The antibody Fv covered a surface of strands and neighbouring loops on its target, an iron-binding zinc finger CDGSH type domain-containing protein. All structures and binding outcomes described here were computational predictions, and none was measured.

Target sequence: MSMAEETGTAPAVVIKVVDNGPYQVKGPVRLVDHNGEEYELTGRTQLLCRCGNSAKKPFCDGAHVRTGFAATRAVVEAE

Starting Fv: VH: QVQLVQSGAEVKKPGASVKVSCKAFGYTFTSYYIHWVRQAPGQGLEWVGWINPKSGDTNYAQKFQGRVTMTRDTSISTAYMELSRLRSDDTAVYYCARFDIDEGIFDIWGQGTMVTVSS VL: DIQMTQSPSSVSASVGDRVTIACRASESIGYGLNWYQQRPGKAPQLLIYAAIIQESGVPSRFSGSGSGTDFTLTINSLQPEDFATYYCQQVLKLPWTFGGGTKLEIK

In silico complex, binder last:
């Protein structure tokens, strides 16, 4: 039972863009392939490939570390 | 700063009880469960149970049912673990730890309290 | 209960070596695995969470891999401060369970 649930409303799903790493998806999601077939998901968190080099796409396998993947938040200038 | 500070080392005889305290600093005490984890000398980590500081609800590992009691005093942001009918194999360092349910981690650990049970 | 089997129980290595530590869960836990480092006389400290993600401030030489039932912690180019005991932990469901630990010793 989570104490954090009492203190406020969080989005139903939170996606954390891990620095130099995968998308960490927390919460109840359905992940579907291009045919609409659902992936089997275990647990409350999923790691999705961001670097493009996972051998288990769309899931992260740690390739971002092996390949030295670097991605920082882009600076978007206001105009 | 966020930290958990535990009471000092205890030496007990078999059959006695021990009560270890864990005081929280730097965060809202009632917003996170406190878990207790022990480690016998030279051994691995063993989960003992948790307390919800807001409600006082507890959950104990089956091994400790009937011998462990976890309580808290929210007015001083302190959790307690009491272990009764001590025996020599209860000799261990007892840690309290804050569990972040959203990340699924023990993110803050107390310094540990050594409890020695010897005749 | 989910049993976590960790191997080896100890390893002797030199500064600069590459070390791998394995952890196996008795059932699929997805990414629900953490790695902790424990120095002598200290509380455990989180190294890797969600099986793969480095905690903030953890050196890049530490990496985690795996999902489901088979997981690995890799330490590239060991440093003197890395000689410690390492534990995996499942966080899929209570009771939380830990691997038996791997003691990394200087050769």
């Amino acid at each position: 039972m989570s104490m954090a649930e009492e203190t406020g409303t969080a989005p139903a799903v939170v996606i954390k863009v891990v620095d130099n790493g995968p998308y960490q998806v927390k919460g109840p999601v359905r992940l579907v392939d291009h045919n609409g077939e659902e992936y089997e998901l275990t647990g409350r968190t999923q790691l999705l490939c961001r670097c493009g080099n996972s051998a288990k796409k769309p899931f992260c396998d740690g390739a971002h570390v092996r390949t030295g993947f670097a991605a920082t938040r882009a600076v978007v200038e206001a105009e | 700063q966020v930290q958990l500070v535990q009471s000092g080392a205890e030496v007990k005889k078999p059959g006695a009880s021990v009560k270890v305290s864990c005081k929280a600093f730097g965060y809202t005490f009632t917003s996170y469960y406190i878990h207790w984890v022990r480690q016998a000398p030279g051994q691995g980590l063993e989960w003992v149970g948790w307390i919800n500081p807001k409600s006082g609800d507890t959950n104990y590992a089956q091994k400790f049912q009937g011998r462990v009691t976890m309580t808290r005093d929210t007015s001083i942001s302190t959790a307690y673990m009491e272990l009764s009918r001590l025996r020599s194999d209860d000799t261990a360092v007892y840690y309290c730890a804050r569990f972040d349910i959203d990340e699924g981690i023990f993110d803050i650990w107390g310094q540990g309290t050594m409890v020695t049970v010897s005749s | 209960d989910i049993q976590m089997t960790q191997s080896p129980s100890s390893v002797s290595a030199s500064v600069g070596d590459r070390v791998t530590i394995a952890c196996r869960a008795s059932e699929s836990i997805g990414y629900g695995l953490n790695w902790y480092q424990q120095r002598p006389g200290k509380a455990p400290q989180l190294l890797i969470y969600a099986a793969i993600i480095q905690e903030s401030g953890v050196p890049s030489r530490f990496s985690g891999s795996g999902s489901g039932t088979d997981f690995t912690l890799t330490i590239n180019s060991l440093q003197p401060e890395d000689f410690a005991t390492y534990y995996c932990q499942q966080v899929l469901k209570l009771p939380w369970t830990f691997g038996g630990g791997t003691k990394l010793e200087i050769k």

Numbering is sequential along each chain; antibody residues are marked heavy or light, and all others belong to the target. Each mutant was compared with its parent, the best design at that point.

The first mutant was heavy S31F + heavy P53L + light Y49L. Neither heavy residue had a stable target contact, while light Tyr49, in the framework, hydrogen-bonded to Lys16. Predicted affinity was essentially unchanged, and the parent was kept. Light Leu49 only grazed Gln24 and the heavy positions remained unengaged, suggesting that the Lys16 bond contributed little.

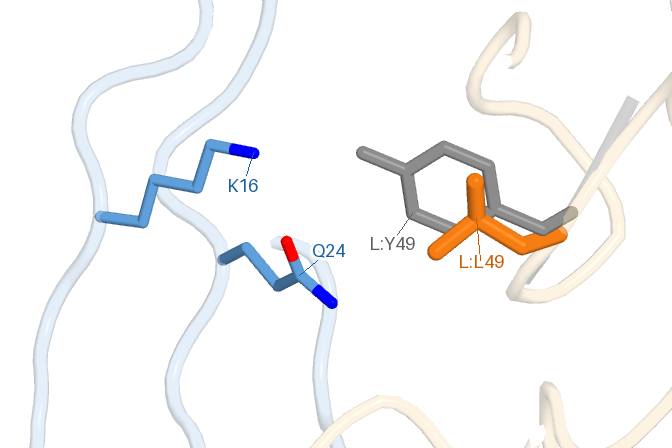
Light Y49L with target Lys16 and Gln24, showing the old side chain in gray, the new one in orange and target residues in blue. These views use one predicted model apiece and draw its polar contacts as dashes; only those that persist from model to model count as bonds in the text.

In heavy S31F + heavy I101Q + light Y31I, two contacting residues were replaced. Heavy Ile101 (CDR-H3) had made a backbone hydrogen bond to Arg44, while light Tyr31 (CDR-L1) had rested against Gln46 and Leu47 and hydrogen-bonded to the backbones of Leu47 and Cys60. The mutant was predicted to bind worse. It could not be placed reliably on the target; loss of the tyrosine was a plausible cause, but was not isolated.

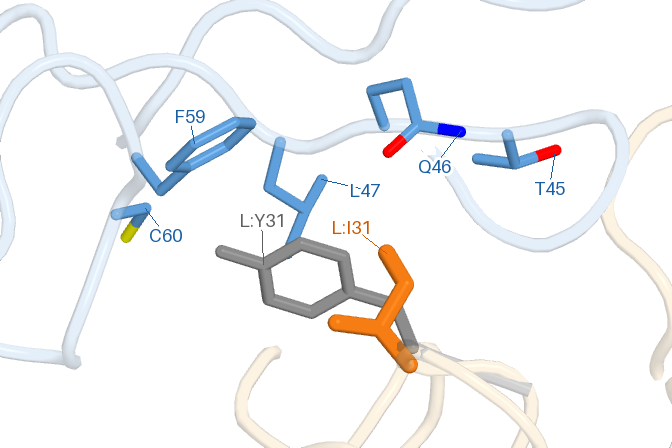
Light Y31I with target Gln46, Leu47 and Cys60.

Light G30F replaced a CDR-L1 glycine that lightly touched Thr42. Predicted affinity fell sharply, and no dependable complex emerged. The loop may have lacked room for a ring, or needed a backbone shape that favors glycine.

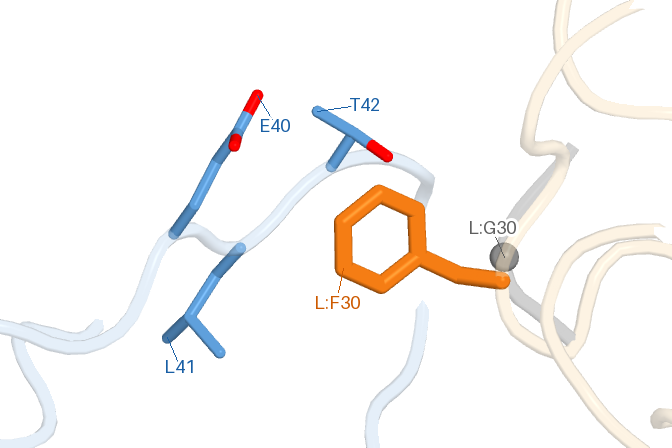
Light G30F with target Glu40, Leu41 and Thr42.

Light I52K altered a CDR-L2 residue lying against Leu47, Cys60 and Asp61. This mutant was predicted to bind far worse, and its orientation was uncertain. Despite the nearby aspartate, the site probably required nonpolar packing that a charged lysine could not supply.

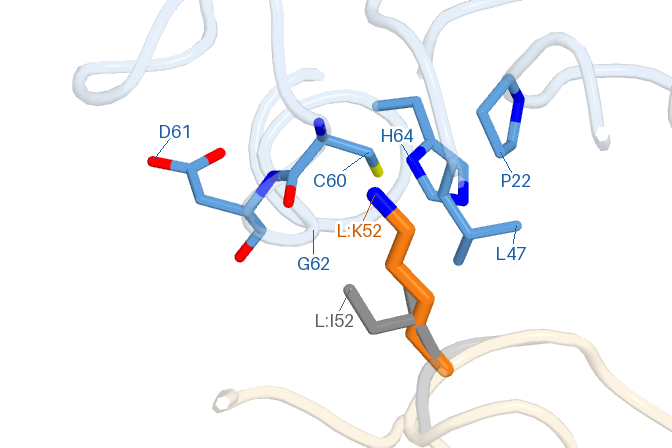
Light I52K laid onto the parent's pose, with target Leu47, Cys60 and Asp61.

The next mutant combined heavy Y33R + heavy E103D + light G32D. In the parent, heavy Tyr33 (CDR-H1) contacted Met3, heavy Glu103 (CDR-H3) formed a salt bridge with Lys26, and light Gly32 (CDR-L1) had no consistent partner. Predicted affinity rose, and this became the parent. Light Asp32 lay against Gly43 and hydrogen-bonded to the Arg44 backbone, and light Val91 gained a backbone hydrogen bond to Arg44. Heavy Asp103 kept the salt bridge and added a hydrogen bond to Gln24, whereas heavy Arg33 made no lasting contact. The added hydrogen bonds likely helped, although no single mutation could be credited.

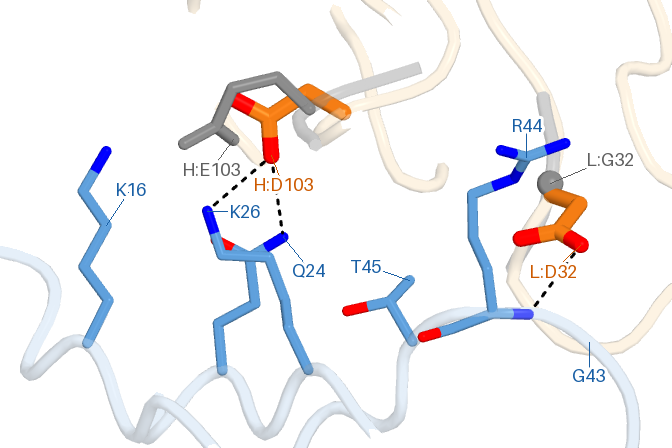
Heavy E103D and light G32D with target Gln24, Lys26, Gly43 and Arg44.

Light Y31T changed only the tyrosine, which now touched Phe59 as well as its earlier partners. Predicted affinity fell. The threonine merely brushed Thr45 and Leu47, apparently too short to replace the ring's packing or to bring its hydroxyl to the target backbone.

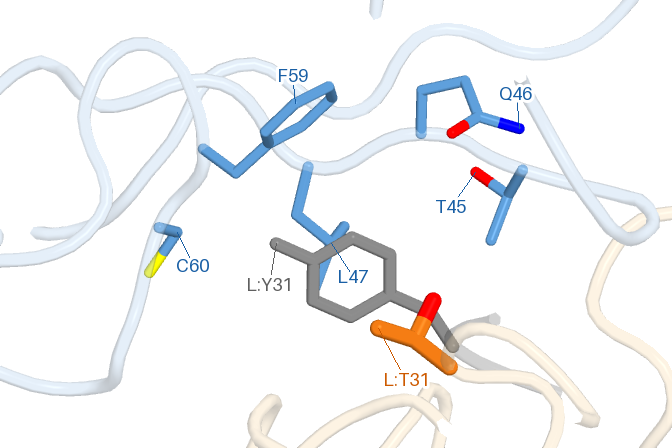
Light Y31T with target Thr45, Leu47, Phe59 and Cys60.

Heavy D102S + light S28Y + light D32P replaced the aspartate bonded to the Arg44 backbone, along with two peripheral residues: heavy Asp102, near Lys26 and Arg44, and light Ser28, near Thr42. A large fall in predicted affinity followed, with no credible binding mode. Proline lacks aspartate's hydrogen-bonding side chain and may have distorted CDR-L1, though the other mutations could have contributed.

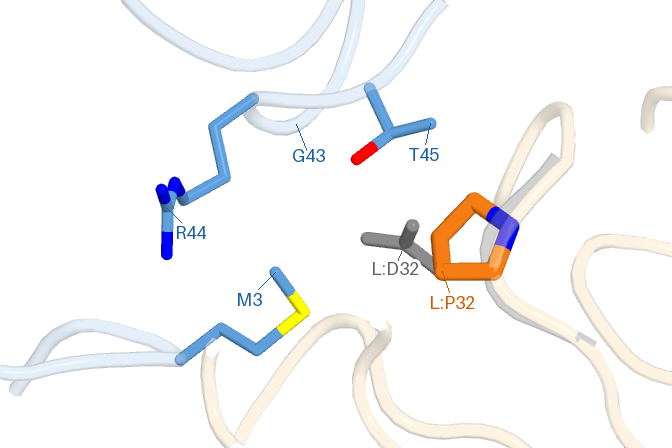
Light D32P with target Gly43, Arg44 and Thr45.

Heavy D103V + light I29L + light Y31S changed the aspartate engaging Gln24 and Lys26, an isoleucine grazing Thr42, and the tyrosine against Leu47. The combination was predicted to bind worse. Heavy Val103 made only a backbone hydrogen bond to Gln24, while light Leu29 and light Ser31 skimmed Gly43 and Thr45, respectively. The Fv shifted, gaining contacts through light Asp32 but losing others, including the bond from heavy Ile101 to Arg44. The gains probably could not offset the missing ring and salt bridge.

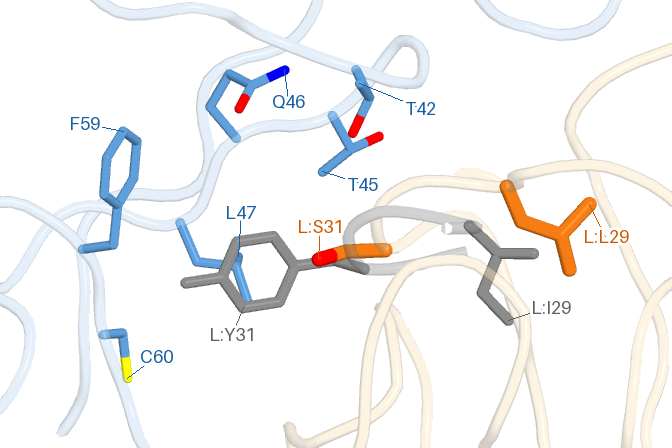
Light Y31S and light I29L with target Thr42, Thr45, Leu47 and Cys60.

In heavy R33Y + heavy G104A + light L92D, the arginine had been unengaged, the CDR-H3 glycine had just reached Arg44, and the CDR-L3 leucine had rested on Thr42. Predicted affinity held about level, and the parent stayed. The restored heavy Tyr33 contacted Met1, heavy Ala104 and light Asp92 made only glancing contacts, and heavy Ile101 lost its bond to Arg44. Small gains and losses may have cancelled.

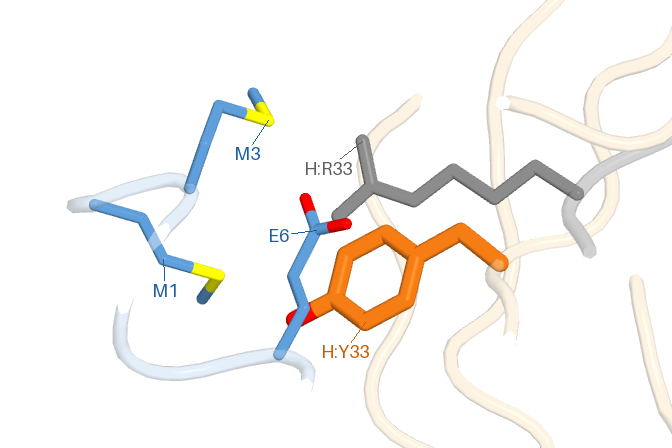
Heavy R33Y with target Met1, Met3 and Glu6.

Heavy I101E exchanged the isoleucine that made the backbone hydrogen bond to Arg44. The mutant was predicted to bind better and was carried forward. That bond persisted, and neighbouring heavy Asp102 gained a salt bridge with Lys26. The glutamate formed no salt bridge itself, so the benefit may have been indirect, perhaps from a polar side chain suiting this part of the loop.

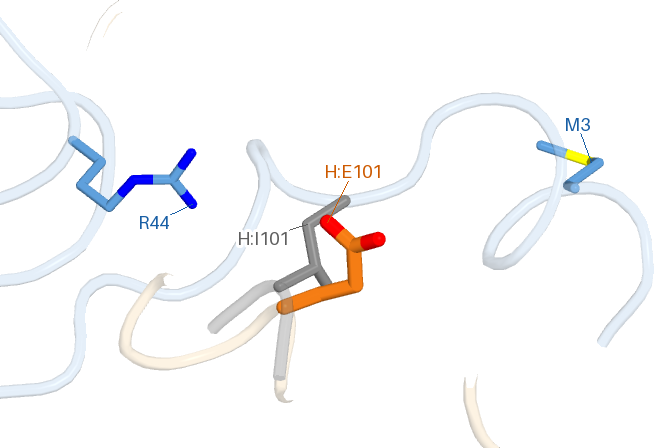
Heavy I101E with target Met3 and Arg44.

Light Y31L substituted leucine for the tyrosine contacting Gln46, Leu47, Phe59 and Cys60. Predicted affinity fell steeply. No trustworthy complex was available to explain the size of the loss, but hydrophobic bulk alone appeared insufficient here.

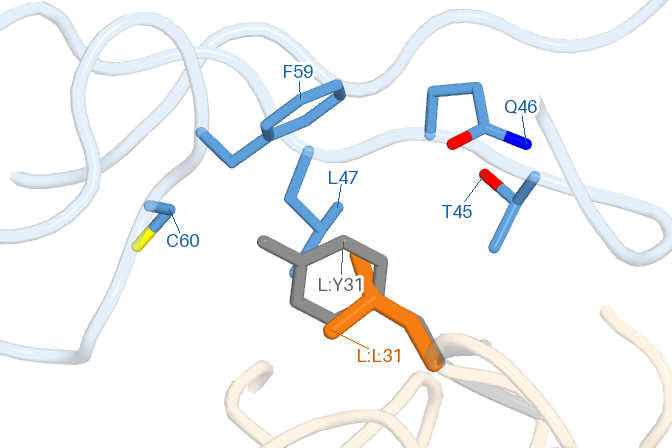
Light Y31L laid onto the parent's pose, with target Gln46, Leu47, Phe59 and Cys60.

Heavy G104D added a side chain where glycine had made marginal contact with Arg44. Predicted affinity rose, making this the new parent. Heavy Asp104 formed salt bridges with Lys26 and Arg44. Heavy Asp102 and heavy Asp103 lost their bridges to Lys26, the latter pairing with Lys16 instead. Light Asp32 gained a hydrogen bond to the Thr45 backbone, while light Tyr31 lost its bond to Leu47. A carboxylate between two basic residues probably explained the gain; alanine, tested only in combination, had brought none.

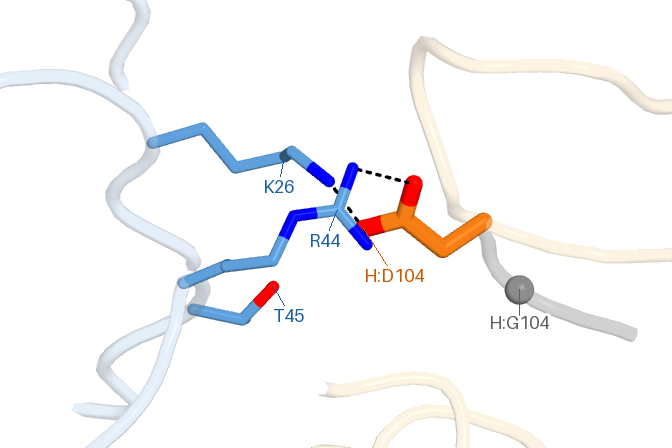
Heavy G104D with target Lys26, Arg44 and Thr45.

Light Y31H replaced the ring that still lay against Gln46 and Leu47 and hydrogen-bonded to the Cys60 backbone. Binding was predicted to be worse. Histidine retained only the Leu47 packing, and light Ser67 lost a hydrogen bond to Lys56. The smaller ring presumably could not span the distance to Cys60.

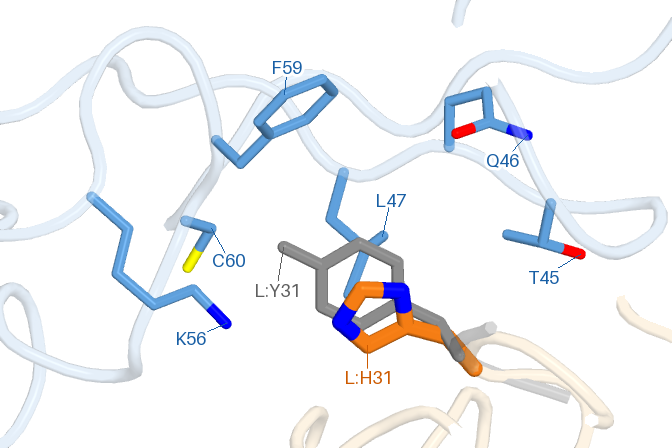
Light Y31H with target Gln46, Leu47, Lys56 and Cys60.

Light Y31W + light D32Y + light L92T changed the same tyrosine and two residues resting on Gly43 and Arg44, of which the aspartate also bonded to the Arg44 and Thr45 backbones. The mutant was predicted to bind much worse, and its placement was unresolved. Adjacent enlarged side chains may have crowded the interface and removed hydrogen bonds, but the individual effects were not separated.

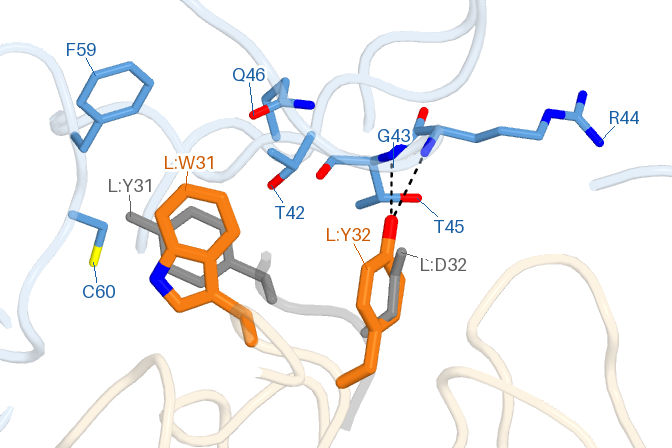
Light Y31W and light D32Y with target Gly43, Arg44, Thr45 and Cys60.

Heavy E101K reversed the charge of a glutamate that now touched Ser2, made a backbone hydrogen bond to Lys26 and sat near the like-charged Glu6. Predicted affinity scarcely moved, and the parent was retained. The lysine only brushed Lys26. Relief of repulsion may have balanced the lost contacts, and negative charge here seemed unnecessary in this parent.

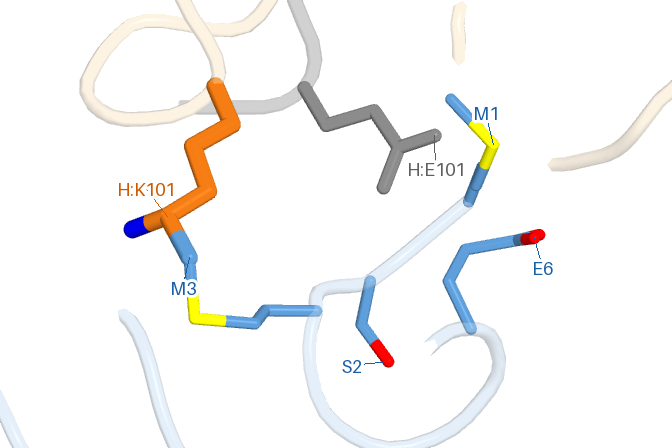
Heavy E101K with target Met1, Ser2, Met3 and Glu6.

The best design overall carried heavy Y33R + heavy I101E + heavy E103D + heavy G104D + light G32D and was predicted to bind far better than the start. In its interface, modelled with moderate confidence, heavy Arg33 formed a salt bridge with Glu6, to which heavy Asn52 also hydrogen-bonded.

Final Fv: VH: QVQLVQSGAEVKKPGASVKVSCKAFGYTFTSYRIHWVRQAPGQGLEWVGWINPKSGDTNYAQKFQGRVTMTRDTSISTAYMELSRLRSDDTAVYYCARFDEDDDIFDIWGQGTMVTVSS VL: DIQMTQSPSSVSASVGDRVTIACRASESIGYDLNWYQQRPGKAPQLLIYAAIIQESGVPSRFSGSGSGTDFTLTINSLQPEDFATYYCQQVLKLPWTFGGGTKLEIK

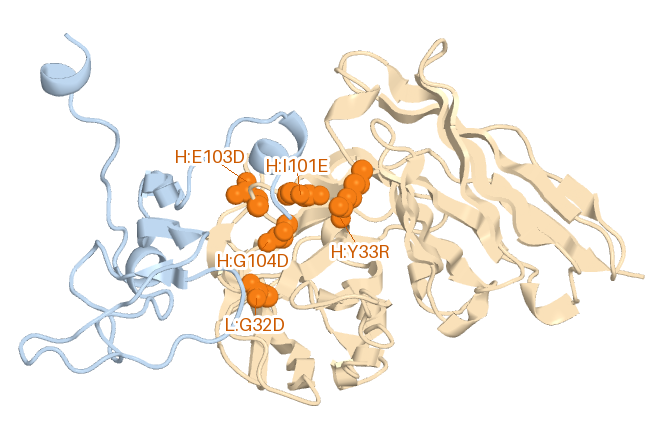
The final complex, with the target in pale blue, the Fv in pale orange and side chains that differ from the start as orange spheres.

The predictions favored a binder that combined close packing around Leu47 with acidic groups facing Lys16, Lys26 and Arg44. The packing came from light Tyr31, which also reached the Cys60 backbone, and nonpolar light Ala50, light Ile52 and light Ile53. Aspartates at heavy 103 and 104 met the basic patch, with the clearest evidence for heavy 104, and an aspartate at light 32 held the loop from Gly43 to Thr45. Heavy 101 accepted a long polar residue of either charge. The predictions argued against replacing light Tyr31, adding bulk at light Gly30 or putting a positive charge at light 52 and, less certainly, against proline or a large ring at light 32.